# Side-chain swaps in a minibinder against a Rhodococcus anti-sigma factor antagonist

The target was an anti-sigma factor antagonist from an unclassified Rhodococcus. Its site combined helical surfaces with loops bearing acidic and hydrophobic side chains. All structures and changes in binding described here were predicted by computation, and none was observed experimentally.

Target sequence: MSKTASTEPMLQVGIEHRTDGIAVLSVCGEIDITTAPVLVPYLRKVTIDNGDLVLDLTRVPFLGCTGMALFDSAASRVRRRNATLTTAAQPQVRHILHRTGLDTTLGCCDTVDDALAAARRIPN

Starting binder sequence: MKELEEFEKAILESSGSLKGLATLVYEFYEEVLKESGEDAEKWLERLKKLERRVYRIILNNPKN

Co-folded model of the target and the binder:
């Protein structure tokens, strides 16, 4: 492998607006200082909505401090609208979120299905 | 420019030691944006390493 100049996106981001009113923001790839800015317009879009938000980070193997700060801010915006934010993430990401105290802030769960169920059970 | 201001605002709105650490990384990123060519690439590499070191510090400091 002589060269690795990639043309593929370093971070893939998608939004699903569900019929039950929950928005799901899905991220694939590592979230570090070089990729975290990509999230800004997507997070703005979903935090302006009046519905609940699920962060699908199950395909995120690394979440750095700038990404954590970004999600902490997003959680505050969602809560100011009396909406719920829950998050599904891999064990190592849930561990770093626990160390920073963000696991409760982001409503961490093992799977997207669990995060969706948790968002529906929490009254606004 | 507008997206970067929003990114910085989000970091500043975060809390605790996370805000301080993320602000440090962002300030270096802002300096990288002033550079071009090989110097920009070197700074970007250093920033990625810095954020990885911050990650290890958080993991190794159970009391916060």
């Amino acid at each position: 492998m002589s060269k690795t100049a990639s043309t593929e996106p370093m971070l893939q981001v998608g939004i699903e607006h569900r019929t039950d009113g929950i928005a799901v923001l899905s991220v694939c790839g590592e979230i570090d200082i070089t990729t975290a800015p990509v999230l800004v317009p997507y997070l703005r879009k979903v935090t302006i909505d009046n519905g609940d938000l699920v962060l699908d980070l199950t395909r995120v193997p690394f979440l750095g401090c700038t990404g954590m700060a970004l999600f902490d801010s997003a959680a505050s915006r969602v809560r100011r609208r009396n909406a719920t934010l829950t998050t599904a993430a891999q064990p190592q990401v849930r561990h770093i979120l626990h160390r920073t105290g963000l696991d409760t802030t982001l409503g961490c769960c093992d799977t997207v299905d669990d995060a969706l169920a948790a968002a529906r059970r929490i009254p606004n | 420019m507008k997206e970067l201001e929003e990114f910085e605002k989000a970091i500043l709105e975060s809390s605790g030691s996370l805000k301080g650490l993320a602000t440090l990384v962002y300030e270096f990123y802002e300096e990288v944006l002033k550079e071009s060519g090989e110097d920009a690439e070197k700074w970007l590499e250093r920033l990625k390493k810095l954020e990885r070191r911050v990650y290890r510090i958080i993991l190794n400091n159970p009391k916060n």

The binder had 64 residues and three helices. Helices 1 and 2 lay against a surface including target I33, T66 and A69, while helix 3 ran from target T34 past F62 to I96 and R99. Each mutant was made from the best design so far and compared with it.

## 1. I11V+S14K+L18F

The mutant I11V+S14K+L18F ranked about level with the starting design, which was retained. Binder S14 had touched target A69 and D72, whereas K14, like V11, found no lasting partner. Binder F18 gave up leucine's contact with target C65 but reached D72, so gains and losses may have cancelled.

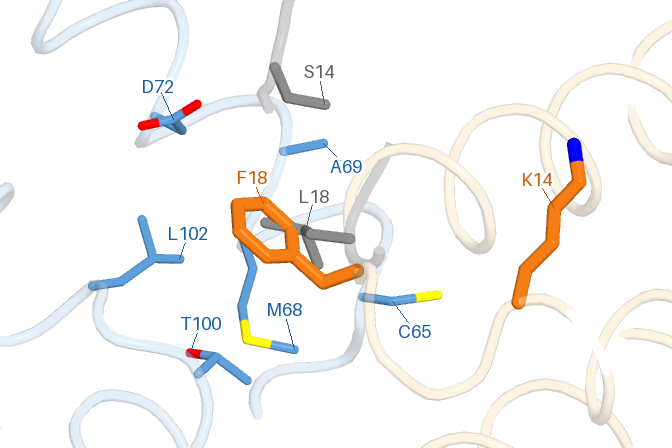
Binder swaps L18F and S14K (old side chains gray, new ones orange) are shown with target C65, M68, A69, D72 and L102 (blue). In every panel, a dashed line is a polar contact in that particular model; only those that persist from model to model count as bonds in the text.

## 2. L44F+E51Q+Y55L

L44F+E51Q+Y55L was predicted to be strongly deleterious, and the binder could not be placed reliably. Binder E51 had hydrogen-bonded to the backbone of target I33, C65 and T66, and to the T66 side chain. Glutamine replaces an accepting oxygen with a donor group and may have disrupted this network, although the other swaps could also have contributed.

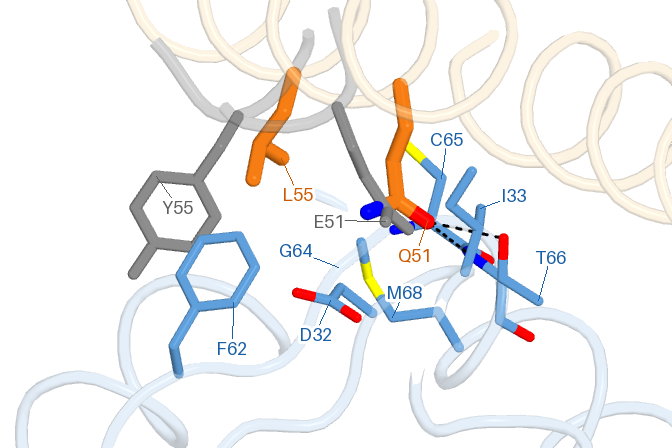
E51Q and Y55L appear with target D32, I33, F62, C65 and T66.

## 3. E51L+R52I+Y55L

With E51L+R52I+Y55L, the design ranked far worse. No dependable binding geometry emerged. Aliphatic side chains could reproduce neither the hydrogen bonds of binder E51 nor the salt bridge from binder R52 to target E30, suggesting that this region needed polar partners.

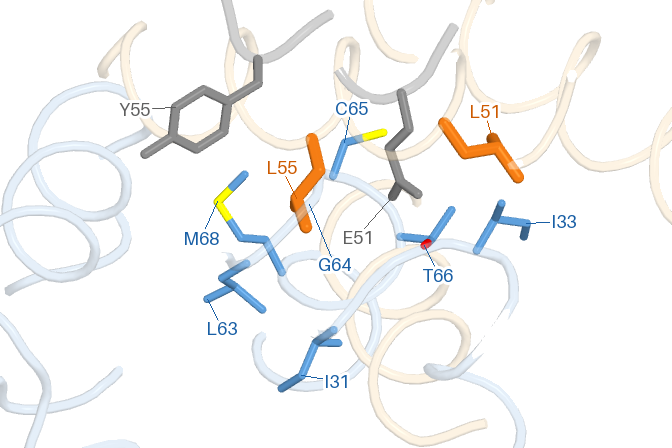
E51L and Y55L are laid onto the earlier design's pose, near target I33, L63, C65 and T66.

## 4. L21W

The single swap L21W ranked better and was carried forward. Both leucine and tryptophan at this helix 2 position only grazed target C65, while binder Y55 gained a contact with target L63. The larger ring may have adjusted local packing, but its own contacts did not explain the gain.

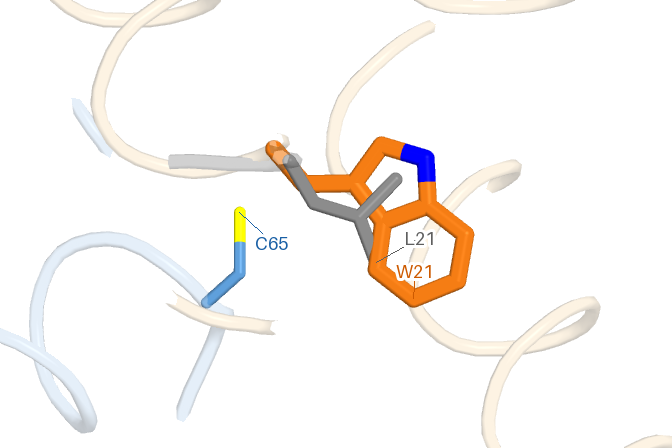
L21W is shown beside target C65.

## 5. W21F+A22L+R52V

W21F+A22L+R52V ranked far worse, leaving the binder's placement uncertain. The mutant shrank the new tryptophan, enlarged an alanine lying against target T66, and removed the arginine paired with target E30. Crowding and a lost salt bridge were both plausible causes.

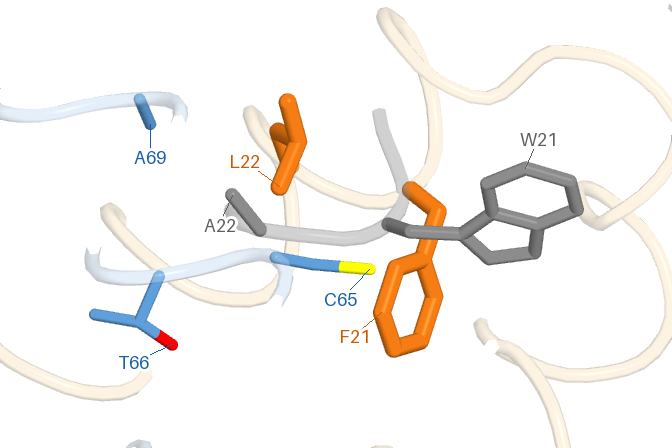
A22L and W21F are drawn with target C65, T66 and A69.

## 6. E51G+R52M+V54L

A strongly deleterious effect was predicted for E51G+R52M+V54L, which gave no reliable complex. Glycine removed the carboxylate of binder E51 and may have destabilised helix 3. Methionine could not pair with target E30, and leucine added bulk where binder V54 had met target C65.

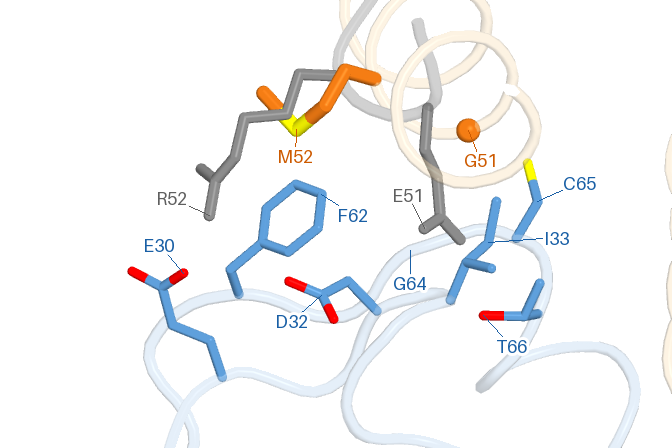
E51G and R52M appear alongside target E30, D32, I33, F62 and T66.

## 7. L18F+E51F+Y55E

L18F+E51F+Y55E ranked far worse, and its new contacts could not be assigned with confidence. L18F had been tolerated in the first mutant, so suspicion fell on helix 3. There, binder F51 could not form glutamate's hydrogen bonds, and E55 put a charge where tyrosine had covered hydrophobic target F62, L63 and I96.

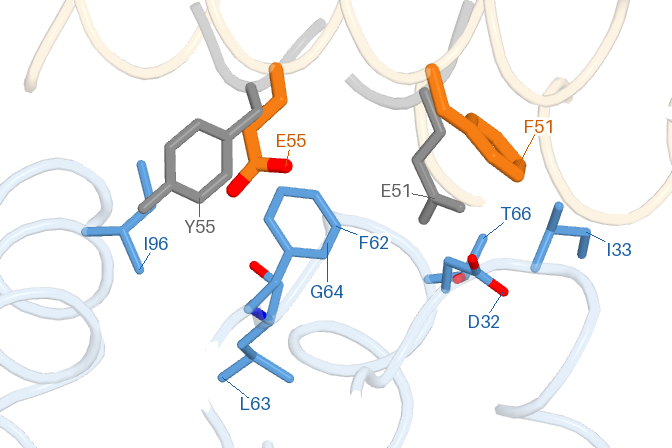
E51F and Y55E are superimposed on the earlier design's pose, with target D32, I33, F62, T66 and I96.

## 8. A22R+Y55H+I58E

The combination A22R+Y55H+I58E was predicted to be highly deleterious. Binder E58 formed a salt bridge with target R99 but lost isoleucine's contact with target T100, and binder H55 no longer reached target L63. Binder R22 met target C65 and M68 instead of T66, while binder L18 lost target M68 and L102. The new charge pair apparently could not compensate for disturbed hydrophobic packing.

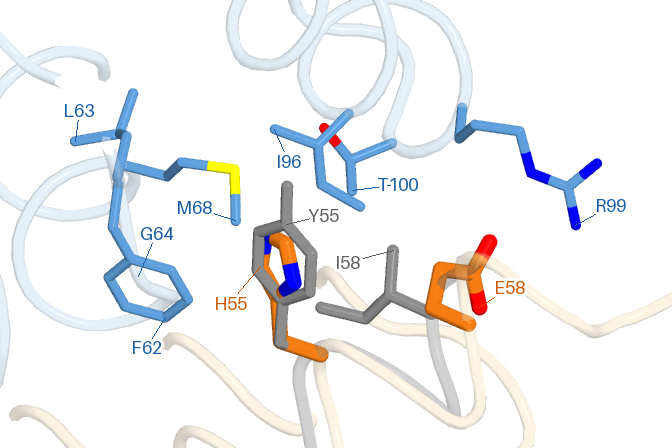
Y55H and I58E are shown with target F62, L63, I96, R99 and T100.

## 9. L18V+K48R+Y55N

L18V+K48R+Y55N ranked better and became the best design so far. Binder V18 exchanged target C65 for A69 and T100, and binder R48 reached target D32 as well as T34. Binder N55 stayed against target F62 and I96 while adding a hydrogen bond to the backbone of target L63. Nearby, binder R52 gained a salt bridge to target D32. A closer polar match to the loops probably helped, although no swap was isolated here.

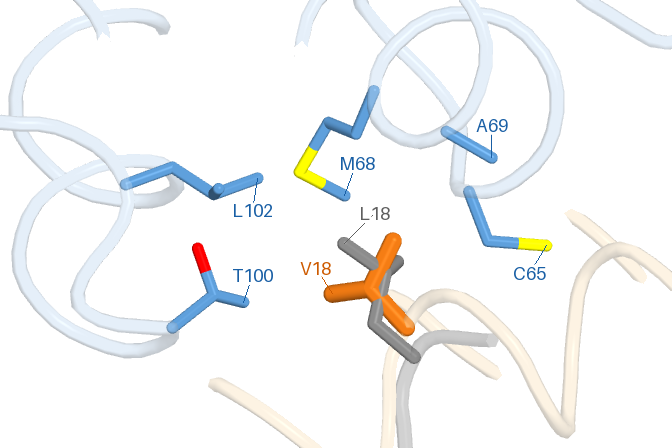
L18V is drawn among target C65, M68, A69, T100 and L102.

## 10. I11V+V25L+K63E

The swaps I11V+V25L+K63E were predicted to be beneficial and were kept. Binder L25 retained valine's contact with target T66 but not I33, and binder A22 gained target C65 as binder E51 stopped packing against it. Binder positions 11 and 63 had no persistent target partner before or after. These small shifts offered no clear explanation.

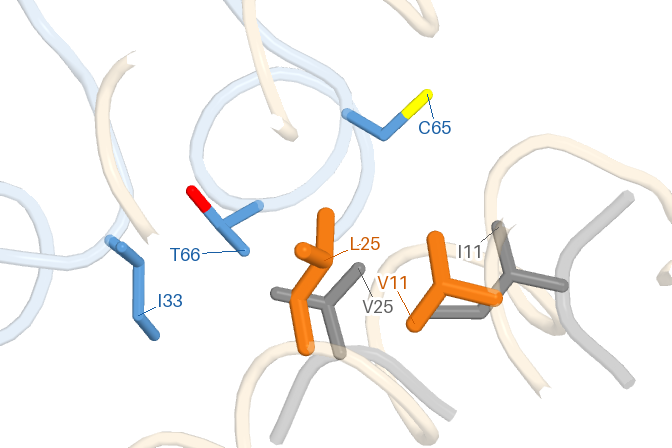
V25L and I11V appear with target I33, C65 and T66.

## 11. N55F

On its own, N55F ranked far worse. Phenylalanine still touched target F62 and I96, but the hydrogen bond to the target L63 backbone disappeared. Although earlier designs had accommodated tyrosine here, this comparison suggested that a small amide able to reach the backbone suited the site better than an aromatic ring.

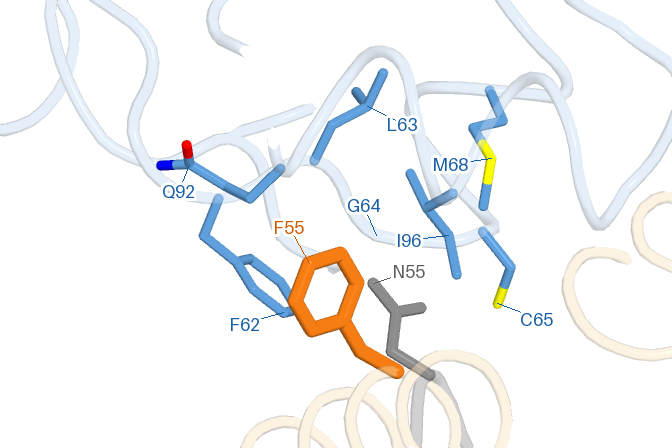
N55F is shown with target F62, L63, G64 and I96.

## 12. E13A+E27D+R46E

E13A+E27D+R46E was predicted to be deleterious. None of these binder positions, one in each helix, engaged the target consistently in either design. The cause may instead have been altered helix stability or charge balance within the binder.

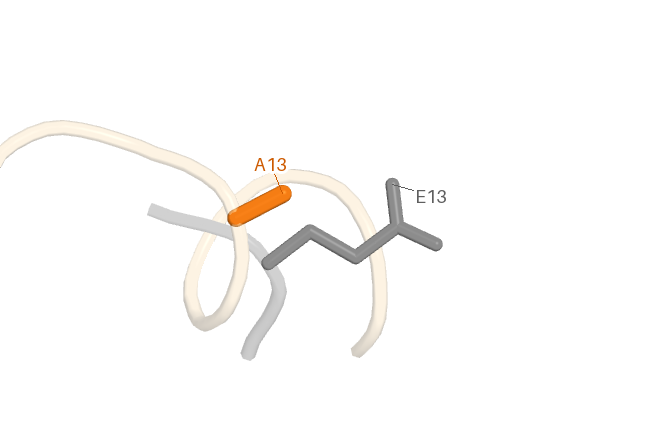
E13A is shown with no target residue near enough to draw.

## 13. Y26E+E41A+N61D

The prediction for Y26E+E41A+N61D was neutral, and the mutant was not adopted. Binder E26 kept target I33 but lost tyrosine's packing and backbone hydrogen bond with target T66. A new backbone hydrogen bond between binder loop residue D61 and target R99 may have offset this. Binder position 41 remained outside the interface.

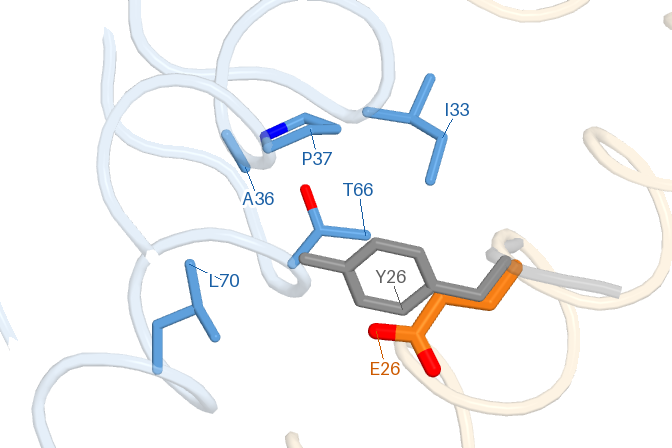
Y26E is drawn with target I33, A36, P37, T66 and L70.

## 14. W21L+E41R+L44F

W21L+E41R+L44F ranked far worse than the best design so far. Binder L21 still met target C65, binder F44 rested more fully on target T34, and binder R41 had no stable partner. Helix 1 gained contacts, but binder Y26 lost its packing against target I33 and T66. Undoing the beneficial L21W probably contributed, though its share could not be separated.

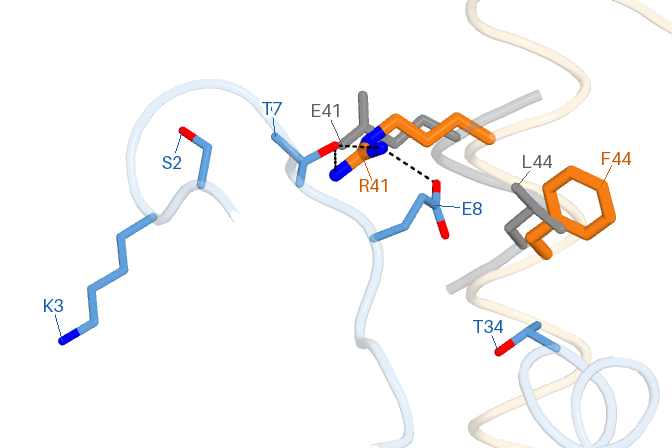
E41R and L44F appear with target S2, K3, T7, E8 and T34.

## 15. A22N+L47V+L59I

After A22N+L47V+L59I, the design ranked worse. Binder N22 touched target T66 and A69 rather than C65 and T66, while binder V47 remained against target I33. Binder I59 kept the backbone hydrogen bond with target R99 but no longer packed against it. All three replacements also favor helices less than the originals, which may have mattered.

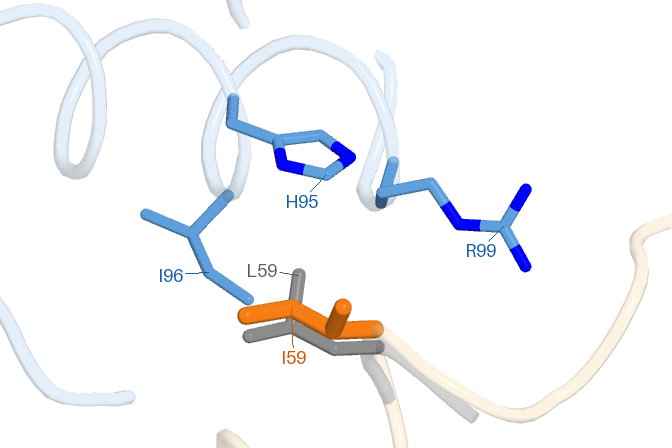
L59I is shown beside target H95, I96 and R99.

## 16. L44I

The conservative swap L44I was predicted to be neutral and was not retained. Either side chain only brushed target T34, consistent with a peripheral position on helix 3.

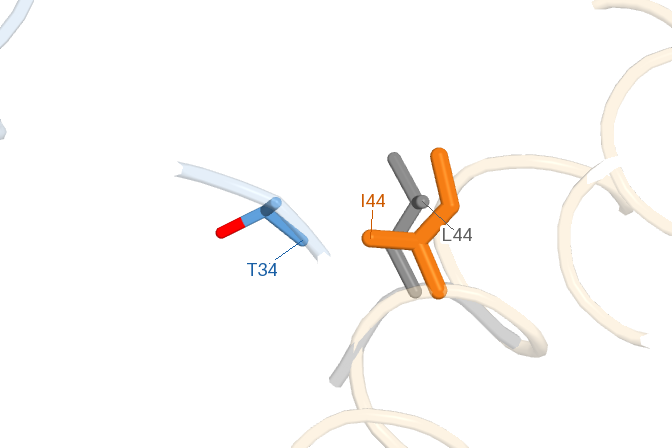
L44I is drawn next to target T34.

## The resulting design and the target's preferences

The best design overall was mutant 10, which ranked far better than the start and had a confidently predicted interface. It had accumulated I11V+L18V+L21W+V25L+K48R+Y55N+K63E.

Final binder sequence: MKELEEFEKAVLESSGSVKGWATLLYEFYEEVLKESGEDAEKWLERLRKLERRVNRIILNNPEN

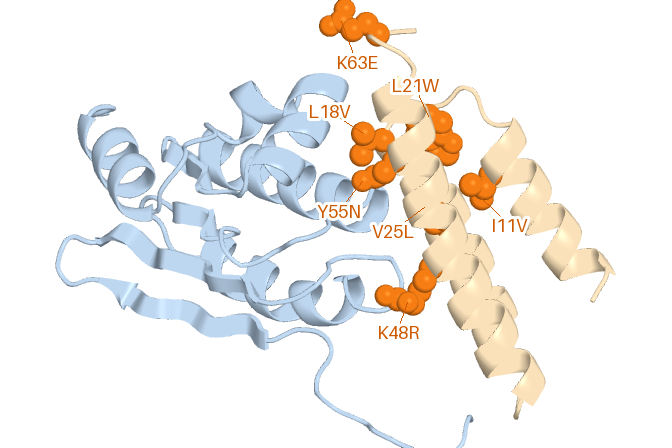
The whole final complex shows the target in pale blue, the binder in pale orange, and side chains that differ from the start as orange spheres.

The predictions favored a binder whose helix 3 met the target loops with polar side chains: glutamate at 51 for the backbone of target I33, C65 and T66, asparagine at 55 for that of target L63, and arginines at 48 and 52 for target E30 and D32. Every mutant lacking binder E51 ranked far worse, although each carried other swaps too.

Around this centre, the favored design was largely hydrophobic. Binder V18, W21, A22 and L25 covered the target helix around C65 and T66; binder Y26, Y29 and L47 surrounded target I33; and binder I58 and L59 lay against target I96. Only the preferences for tryptophan over leucine at 21 and asparagine over phenylalanine at 55 rested on single swaps. The combined mutants argued, less directly, against replacing binder E51, making position 52 hydrophobic, enlarging A22 or placing a charge at 58.